# Swapping residues in a minibinder for a Clostridium regulator

The target is a helix-turn-helix transcriptional regulator from Clostridium, or possibly one domain of it. The site spans helices and adjoining loops, presenting a tyrosine, basic side chains and small polar residues.

Target sequence: MYHFFSEIFYKLRKEYNYTQYKLGKLLNISRSTISKYESGDLFPATHTLIKIARVFKVSVDYLIGLSDER

Starting minibinder, 88 residues: SLSEEDVMDLLADAIDRSRSAEEAIAGINRIVEEHPEFRTATLYKILTEYYKMVIKNEKPSPKQRRQLERIVATLERRAAALEAAAGQ

Predicted starting complex, target first:
């Protein structure tokens, strides 16, 4: 279970006012995959994690809970 | 009223939850009937491109791929029909 990432990911999407559809478009993945990231049923591959960091302008360390600094 | 992005999110959710192309198409119909201002060639083209990306990038199972391909074909036909009607 990828609980810490899923919570941070959900909060960032809500901060940007993105729907799951819109965020999926930005990341070139399905809305269904976004939903699984947020529920903790799936963790993104490394290249997707890097894209998420870039879209939200945060560090990978922040996304995975190794740092409180974005 | 709902934005285009909101309607697209509803459509994607309905398609993603469906267990058949027929169920997905019924969900699309219901949403477009409830929000008729979004029954446009542009909307169907955007949704088509989105699901082509999903097929390409997310490597669905053979069953899911066939289901998505049927949905895409329907969306393409609807976009074409709306464009033809607008040209009248």
């Amino acid at each position: 279970m990828y609980h810490f990432f899923s919570e941070i990911f959900y909060k960032l999407r809500k901060e940007y006012n993105y729907t799951q559809y819109k965020l999926g478009k930005l990341l070139n993945i399905s809305r269904s995959t976004i939903s699984k990231y947020e529920s903790g049923d799936l963790f993104p591959a490394t290249h997707t994690l890097i894209k998420i960091a870039r879209v939200f302008k945060v560090s990978v360390d922040y996304l995975i809970g190794l740092s409180d600094e974005r | 009223s709902l934005s285009e992005e909101d309607v697209m999110d509803l459509l994607a959710d309905a398609i993603d939850r469906s267990r058949s192309a027929e169920e997905a198409i019924a969900g699309i119909n219901r949403i477009v009937e409830e929000h008729p201002e979004f029954r446009t060639a542009t909307l169907y083209k955007i949704l088509t491109e989105y699901y082509k990306m999903v097929i390409k990038n997310e490597k669905p199972s053979p069953k899911q791929r066939r289901q998505l391909e049927r949905i895409v074909a329907t969306l393409e036909r609807r976009a074409a029909a709306l464009e033809a009607a607008a040209g009248q």

Binder helices 1 and 3 face the target between Thr19 and Thr33. All structures and binding effects here are computed, not measured in a laboratory. Each design modifies the parent sequence, meaning the best one so far.

## D16E + Y50D

Binder Asp16 forms a salt bridge with target Arg31 and hydrogen-bonds to the Ser32 backbone. Binder Tyr50 rests against target Tyr21, Lys25 and Ser30 and bonds to the Arg31 backbone.

The predicted interaction with this variant suffers greatly, and no reliable binding position emerges. Trading a broad ring for a small acid probably costs packing, though either swap could be responsible.

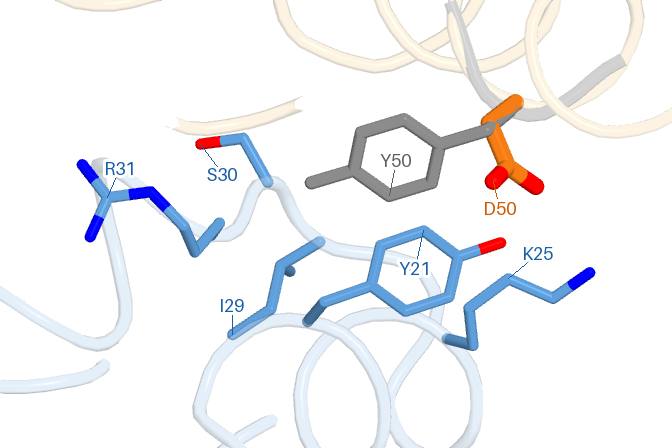
Y50D overlaid on the parent pose, with the old side chain gray, the new one orange, and target Tyr21, Lys25, Ser30 and Arg31 blue. Throughout, dashed lines are the polar contacts of just the one model drawn; some don't hold up in repeat predictions, and the text doesn't count them.

## V54F

Binder Val54, on helix 3, touches target Ser30. With phenylalanine here, predicted binding goes down sharply. The complex becomes uncertain, suggesting too little room for a ring against this loop.

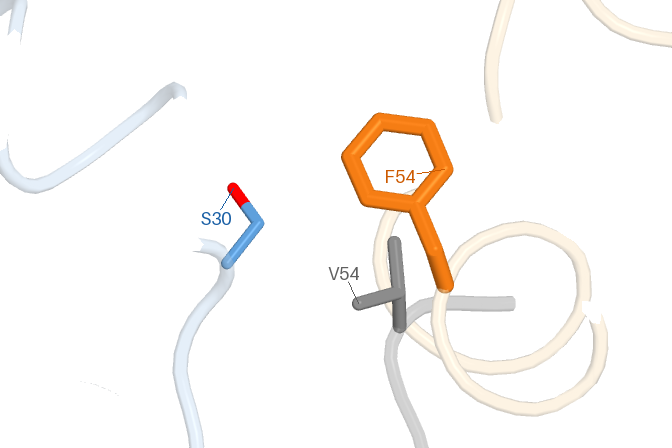
V54F beside target Ser30.

## A12Q

Binder Ala12, on helix 1, lies against target Arg31. Against the parent sequence, A12Q is expected to lose heavily on binding. No convincing arrangement appears, perhaps because the long glutamine crowds the arginine.

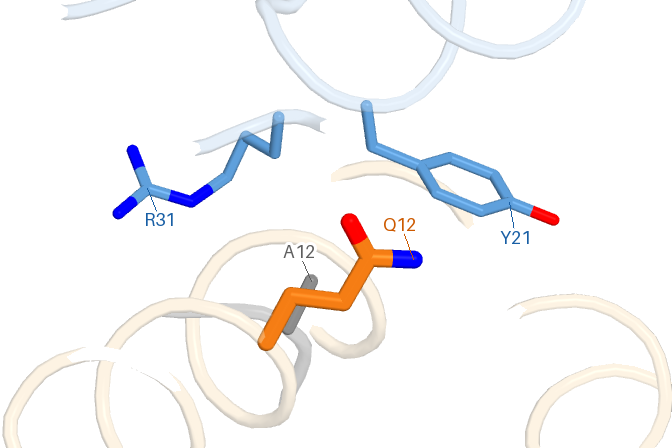
A12Q with target Tyr21 and Arg31.

## E5L + D16R

Binder Glu5 touches target Thr19 and Lys22, while binder Asp16 pairs with target Arg31. After both swaps, the binder is predicted to bind far more loosely, with no settled placement. Removing two acids and adding a positive charge plausibly suits this basic site poorly.

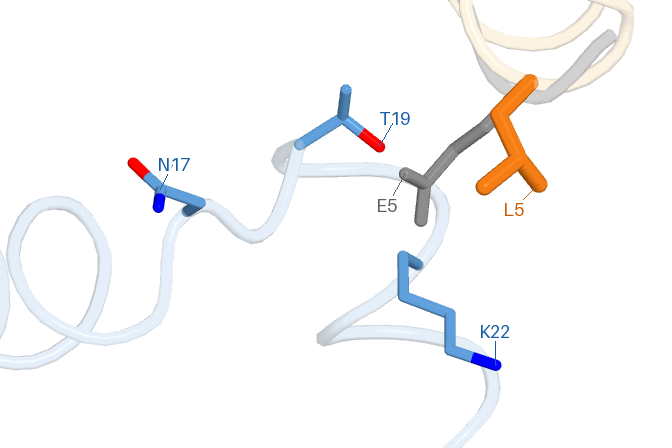
E5L overlaid on the parent pose, near target Asn17, Thr19 and Lys22.

## E5D

This swap shortens binder Glu5, the neighbor of target Thr19 and Lys22, while keeping its charge. Grafting it onto the parent sequence improves the modelled grip, so E5D carries forward.

Asp5 retains only the Lys22 contact. Elsewhere, binder Asp16 and Glu58 stop packing against target Ser32 and Ile29, respectively. These losses do not explain the gain, although a shorter acid may be easier to hold still beside the lysine.

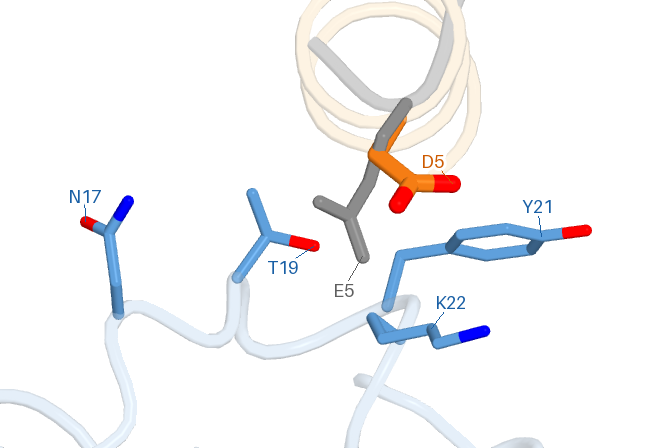
E5D with target Thr19, Tyr21 and Lys22.

## Y50E + M53V

Binder Tyr50 meets target Tyr21, Ser30 and the Arg31 backbone, and binder Met53 covers target Asn28 and Ile29. The computed interaction suffers badly, leaving the binder's position unresolved. Losing both the ring and methionine's reach may strip helix 3 of contact surface.

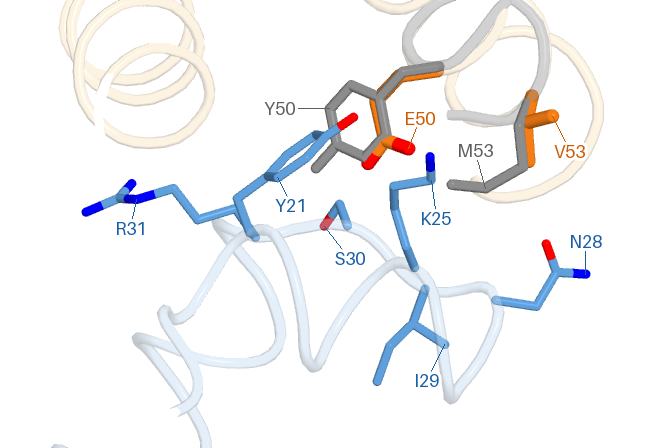
Y50E + M53V overlaid on the parent pose, near target Tyr21, Asn28, Ile29 and Ser30.

## E58R

Binder Glu58 hydrogen-bonds to target Ser30, including its backbone, and to Thr33. With arginine, predicted binding drops steeply and no dependable complex forms. A carboxylate accepts hydrogen bonds from hydroxyls and backbone amides, so arginine, a donor, probably cannot stand in.

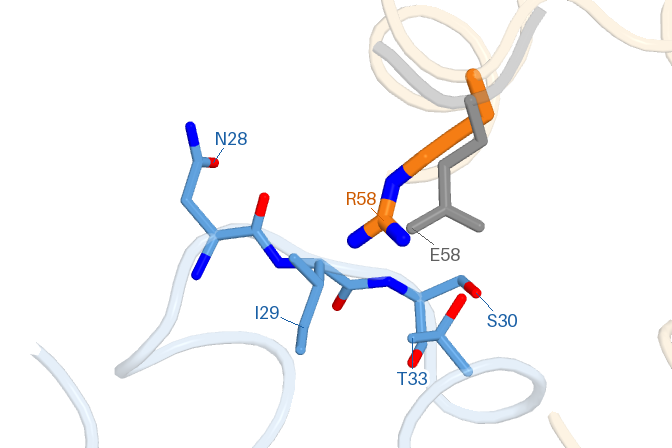
E58R overlaid on the parent pose, near target Ile29, Ser30 and Thr33.

## D9Y + D16L

Binder Asp9 touches target Thr19 and bonds to the backbone of Gln20 and Tyr21. Both it and binder Asp16 form salt bridges with target Arg31.

Against the parent sequence, this pair loses by a wide margin in predicted binding. Its placement is unclear, possibly because neither replacement reproduces an acid's polar contacts.

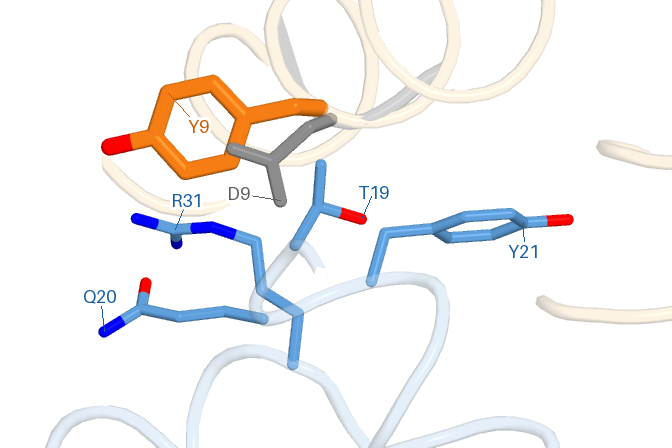
D9Y overlaid on the parent pose, near target Thr19, Gln20, Tyr21 and Arg31.

## Y50F + N57H

Binder Tyr50 lies on target Tyr21 and Ser30 and bonds to the Arg31 backbone, while binder Asn57 only grazes target Asn28. After these swaps, the binder is expected to bind much more loosely, and its contacts cannot be trusted. Histidine may fit poorly against the loop, but this design alone cannot separate the two swaps.

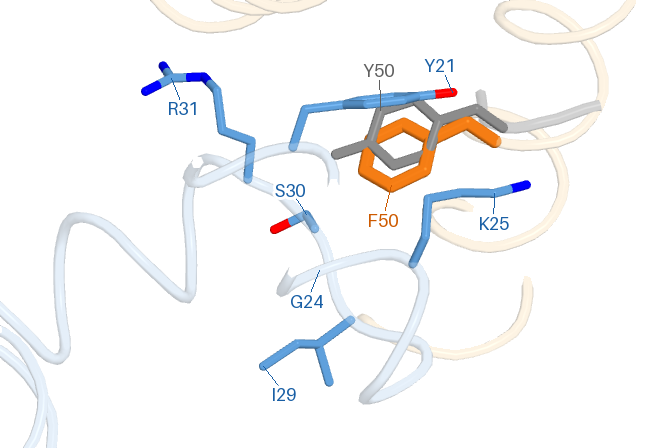
Y50F with target Tyr21, Lys25, Ser30 and Arg31.

## D6E + Y50F

Binder Asp6, which brushes target Thr19, grows by one carbon. Binder Tyr50, bonded to the backbone of target Arg31, loses its hydroxyl. Adding this pair to the parent sequence greatly improves the predicted grip, and both swaps are kept.

Glu6 remains marginal. Phe50 gives up the hydrogen bond but packs against target Tyr21, Lys25 and Ser30, and binder Asp16 regains its bond to the target's Ser32 backbone. The ring thus seems to matter more than the hydroxyl, which casts suspicion on N57H in the previous design. Neither D6E nor Y50F can take sole credit.

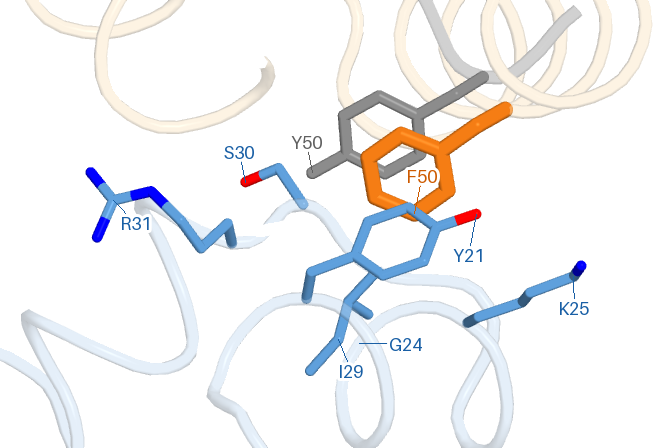
Y50F among target Tyr21, Gly24, Lys25 and Ser30.

## F50R + E58R

Binder Phe50 contacts target Tyr21, Lys25 and Ser30, and binder Glu58 bonds to target Ser30 and Thr33. The modelled interaction suffers severely, with no clear docking position. E58R was already damaging alone, and another arginine near target Lys25 may add repulsion.

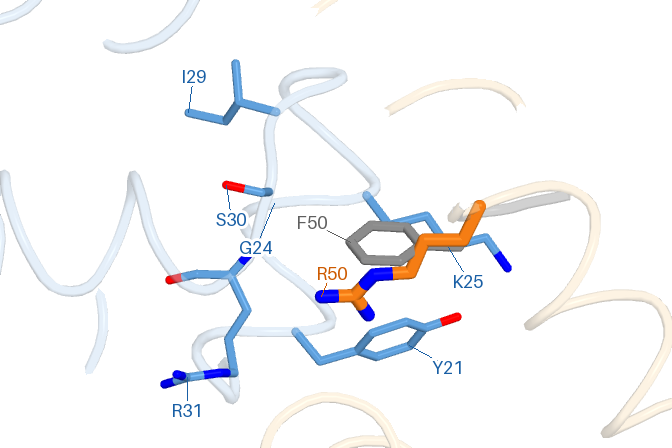
F50R overlaid on the parent pose, near target Tyr21, Lys25 and Ser30.

## D9R + D13G

Binder Asp9 holds the backbone of target Gln20 and Tyr21, while binder Asp13 makes a salt bridge with target Arg31. For this pair, computed binding falls a long way and the complex is poorly defined. Lost charge complementarity is a likely cause, and glycine may also destabilize helix 1.

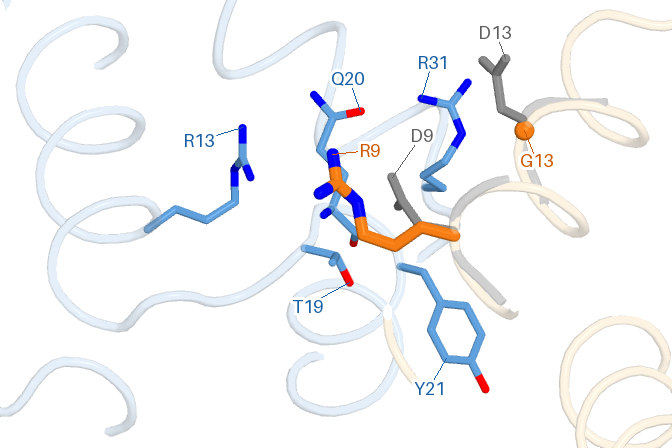
D9R + D13G overlaid on the parent pose, near target Gln20, Tyr21 and Arg31.

## A12T + I46H

Binder Ala12 touches target Arg31, and binder Ile46, on helix 3, just reaches target Tyr21 and Lys25. Against the parent sequence, this design is predicted to win on binding, so both swaps carry forward.

Thr12 contacts Tyr21 as well as Arg31, while His46 has no persistent partner on the target. Binder Asp16 loses its salt bridge to Arg31. Threonine may fill a small gap, though its contribution is not isolated.

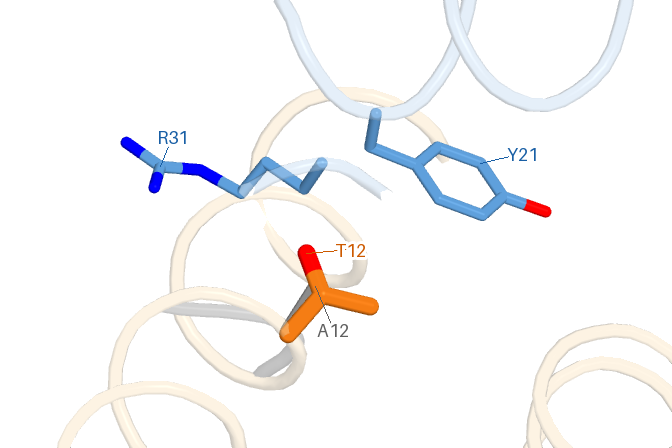
A12T with target Tyr21 and Arg31.

## D5L + N57S

Binder Asp5 sits against target Lys22, and binder Asn57 now bonds to the backbone of target Asn28. After these swaps, predicted binding is far looser, without a credible arrangement. Leucine removes a charge that probably complements the lysine, and serine may be too short for the backbone bond.

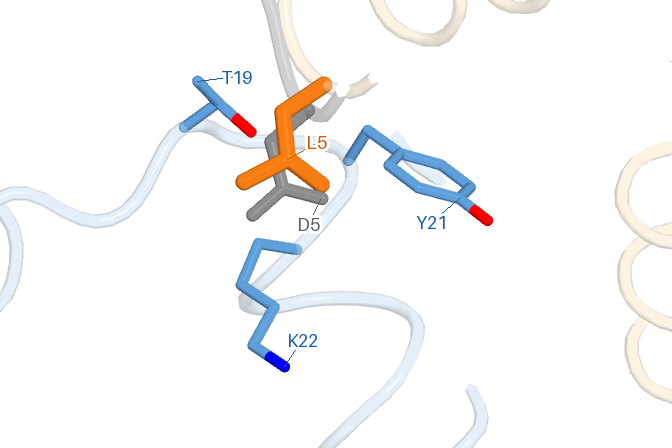
D5L with target Thr19, Tyr21 and Lys22.

## I71V + E83K

Binder Ile71 and Glu83 belong to helix 4 and make no lasting target contact. Grafting these swaps onto the parent sequence leaves its computed grip about the same, and they are not kept. Binder Asp9 gains packing against target Arg31, but both new residues stay off the interface, which probably explains the tie.

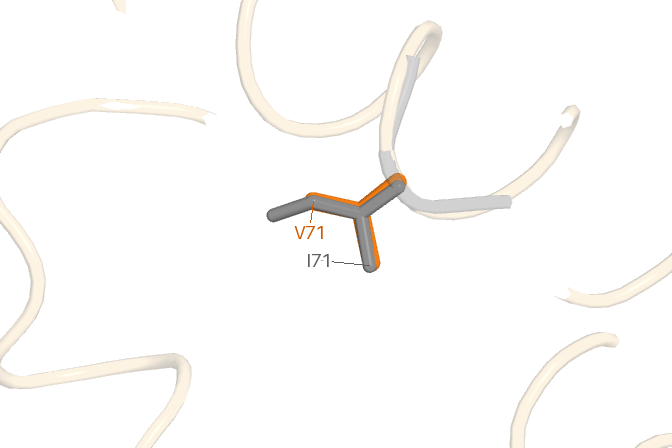
I71V, with no target residue close enough to draw.

## T12L

Binder Thr12 nestles against target Tyr21 and Arg31. With leucine, predicted binding goes down, so threonine stays.

Leu12 keeps both partners, but surrounding contacts shift. Binder Asp9 loses its Tyr21 packing and Arg31 salt bridge, and binder Asp5 moves from target Lys22 to Tyr21. Binder Asp16 regains its Arg31 bridge and binder Phe50 reaches target Gly24, apparently without compensating. As with glutamine, the side chain may be too large here.

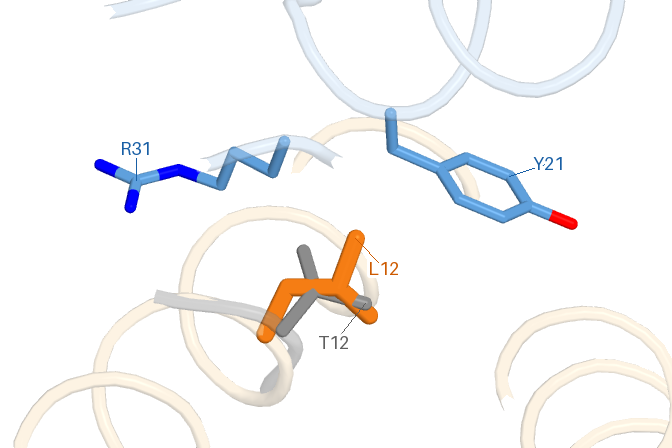
T12L with target Tyr21 and Arg31.

## M8Y + N57Y

Binder Met8 leans on target Tyr21, and binder Asn57 bonds to the target's Asn28 backbone. The predicted interaction suffers heavily, and the binder finds no definite position. Either new ring could crowd the interface.

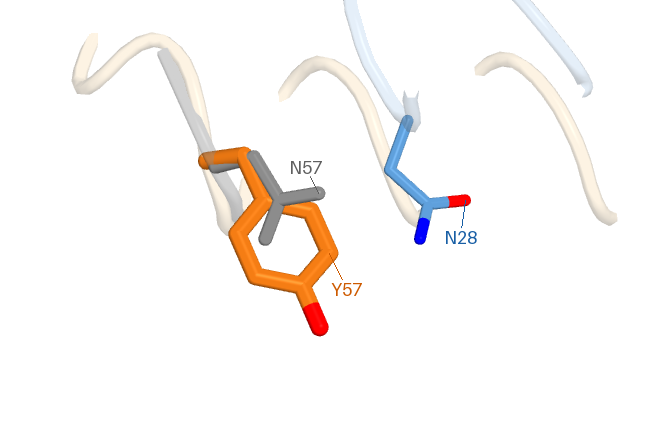
N57Y overlaid on the parent pose, beside target Asn28.

## E5D + D6E + A12T + I46H + Y50F

The best design carries these five swaps. It is predicted to bind far better than the starting binder, through a confidently modelled interface.

Final sequence: SLSEDEVMDLLTDAIDRSRSAEEAIAGINRIVEEHPEFRTATLYKHLTEFYKMVIKNEKPSPKQRRQLERIVATLERRAAALEAAAGQ

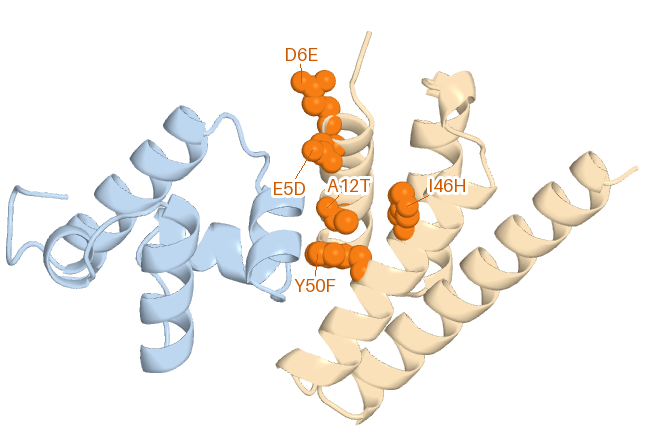
The final complex, with the target pale blue, the binder pale orange and the changed side chains as orange spheres.

## What this target wants

The predictions favor an acidic face on binder helix 1. Aspartate is preferred over glutamate at position 5, beside target Lys22. Binder Asp9 and Asp13 pair with target Arg31, while Asp9 and Asp16 bond to the target backbone. Binder Met8 and a small residue at 12, threonine in the best design, pack against target Tyr21.

On helix 3, they favor an aromatic ring at 50, with phenylalanine doing best alongside binder Glu6, and glutamate at 58 for target Ser30 and Thr33. Binder Met53, Val54 and Asn57 line the target's Asn28 to Ser30 loop with hydrophobic packing and a backbone hydrogen bond.

Single swaps argue against bulk at binder positions 12 and 54 and against arginine at 58. Paired swaps suggest, less firmly, avoiding charge at 50, rings at 57 and the loss of helix 1's interface acids.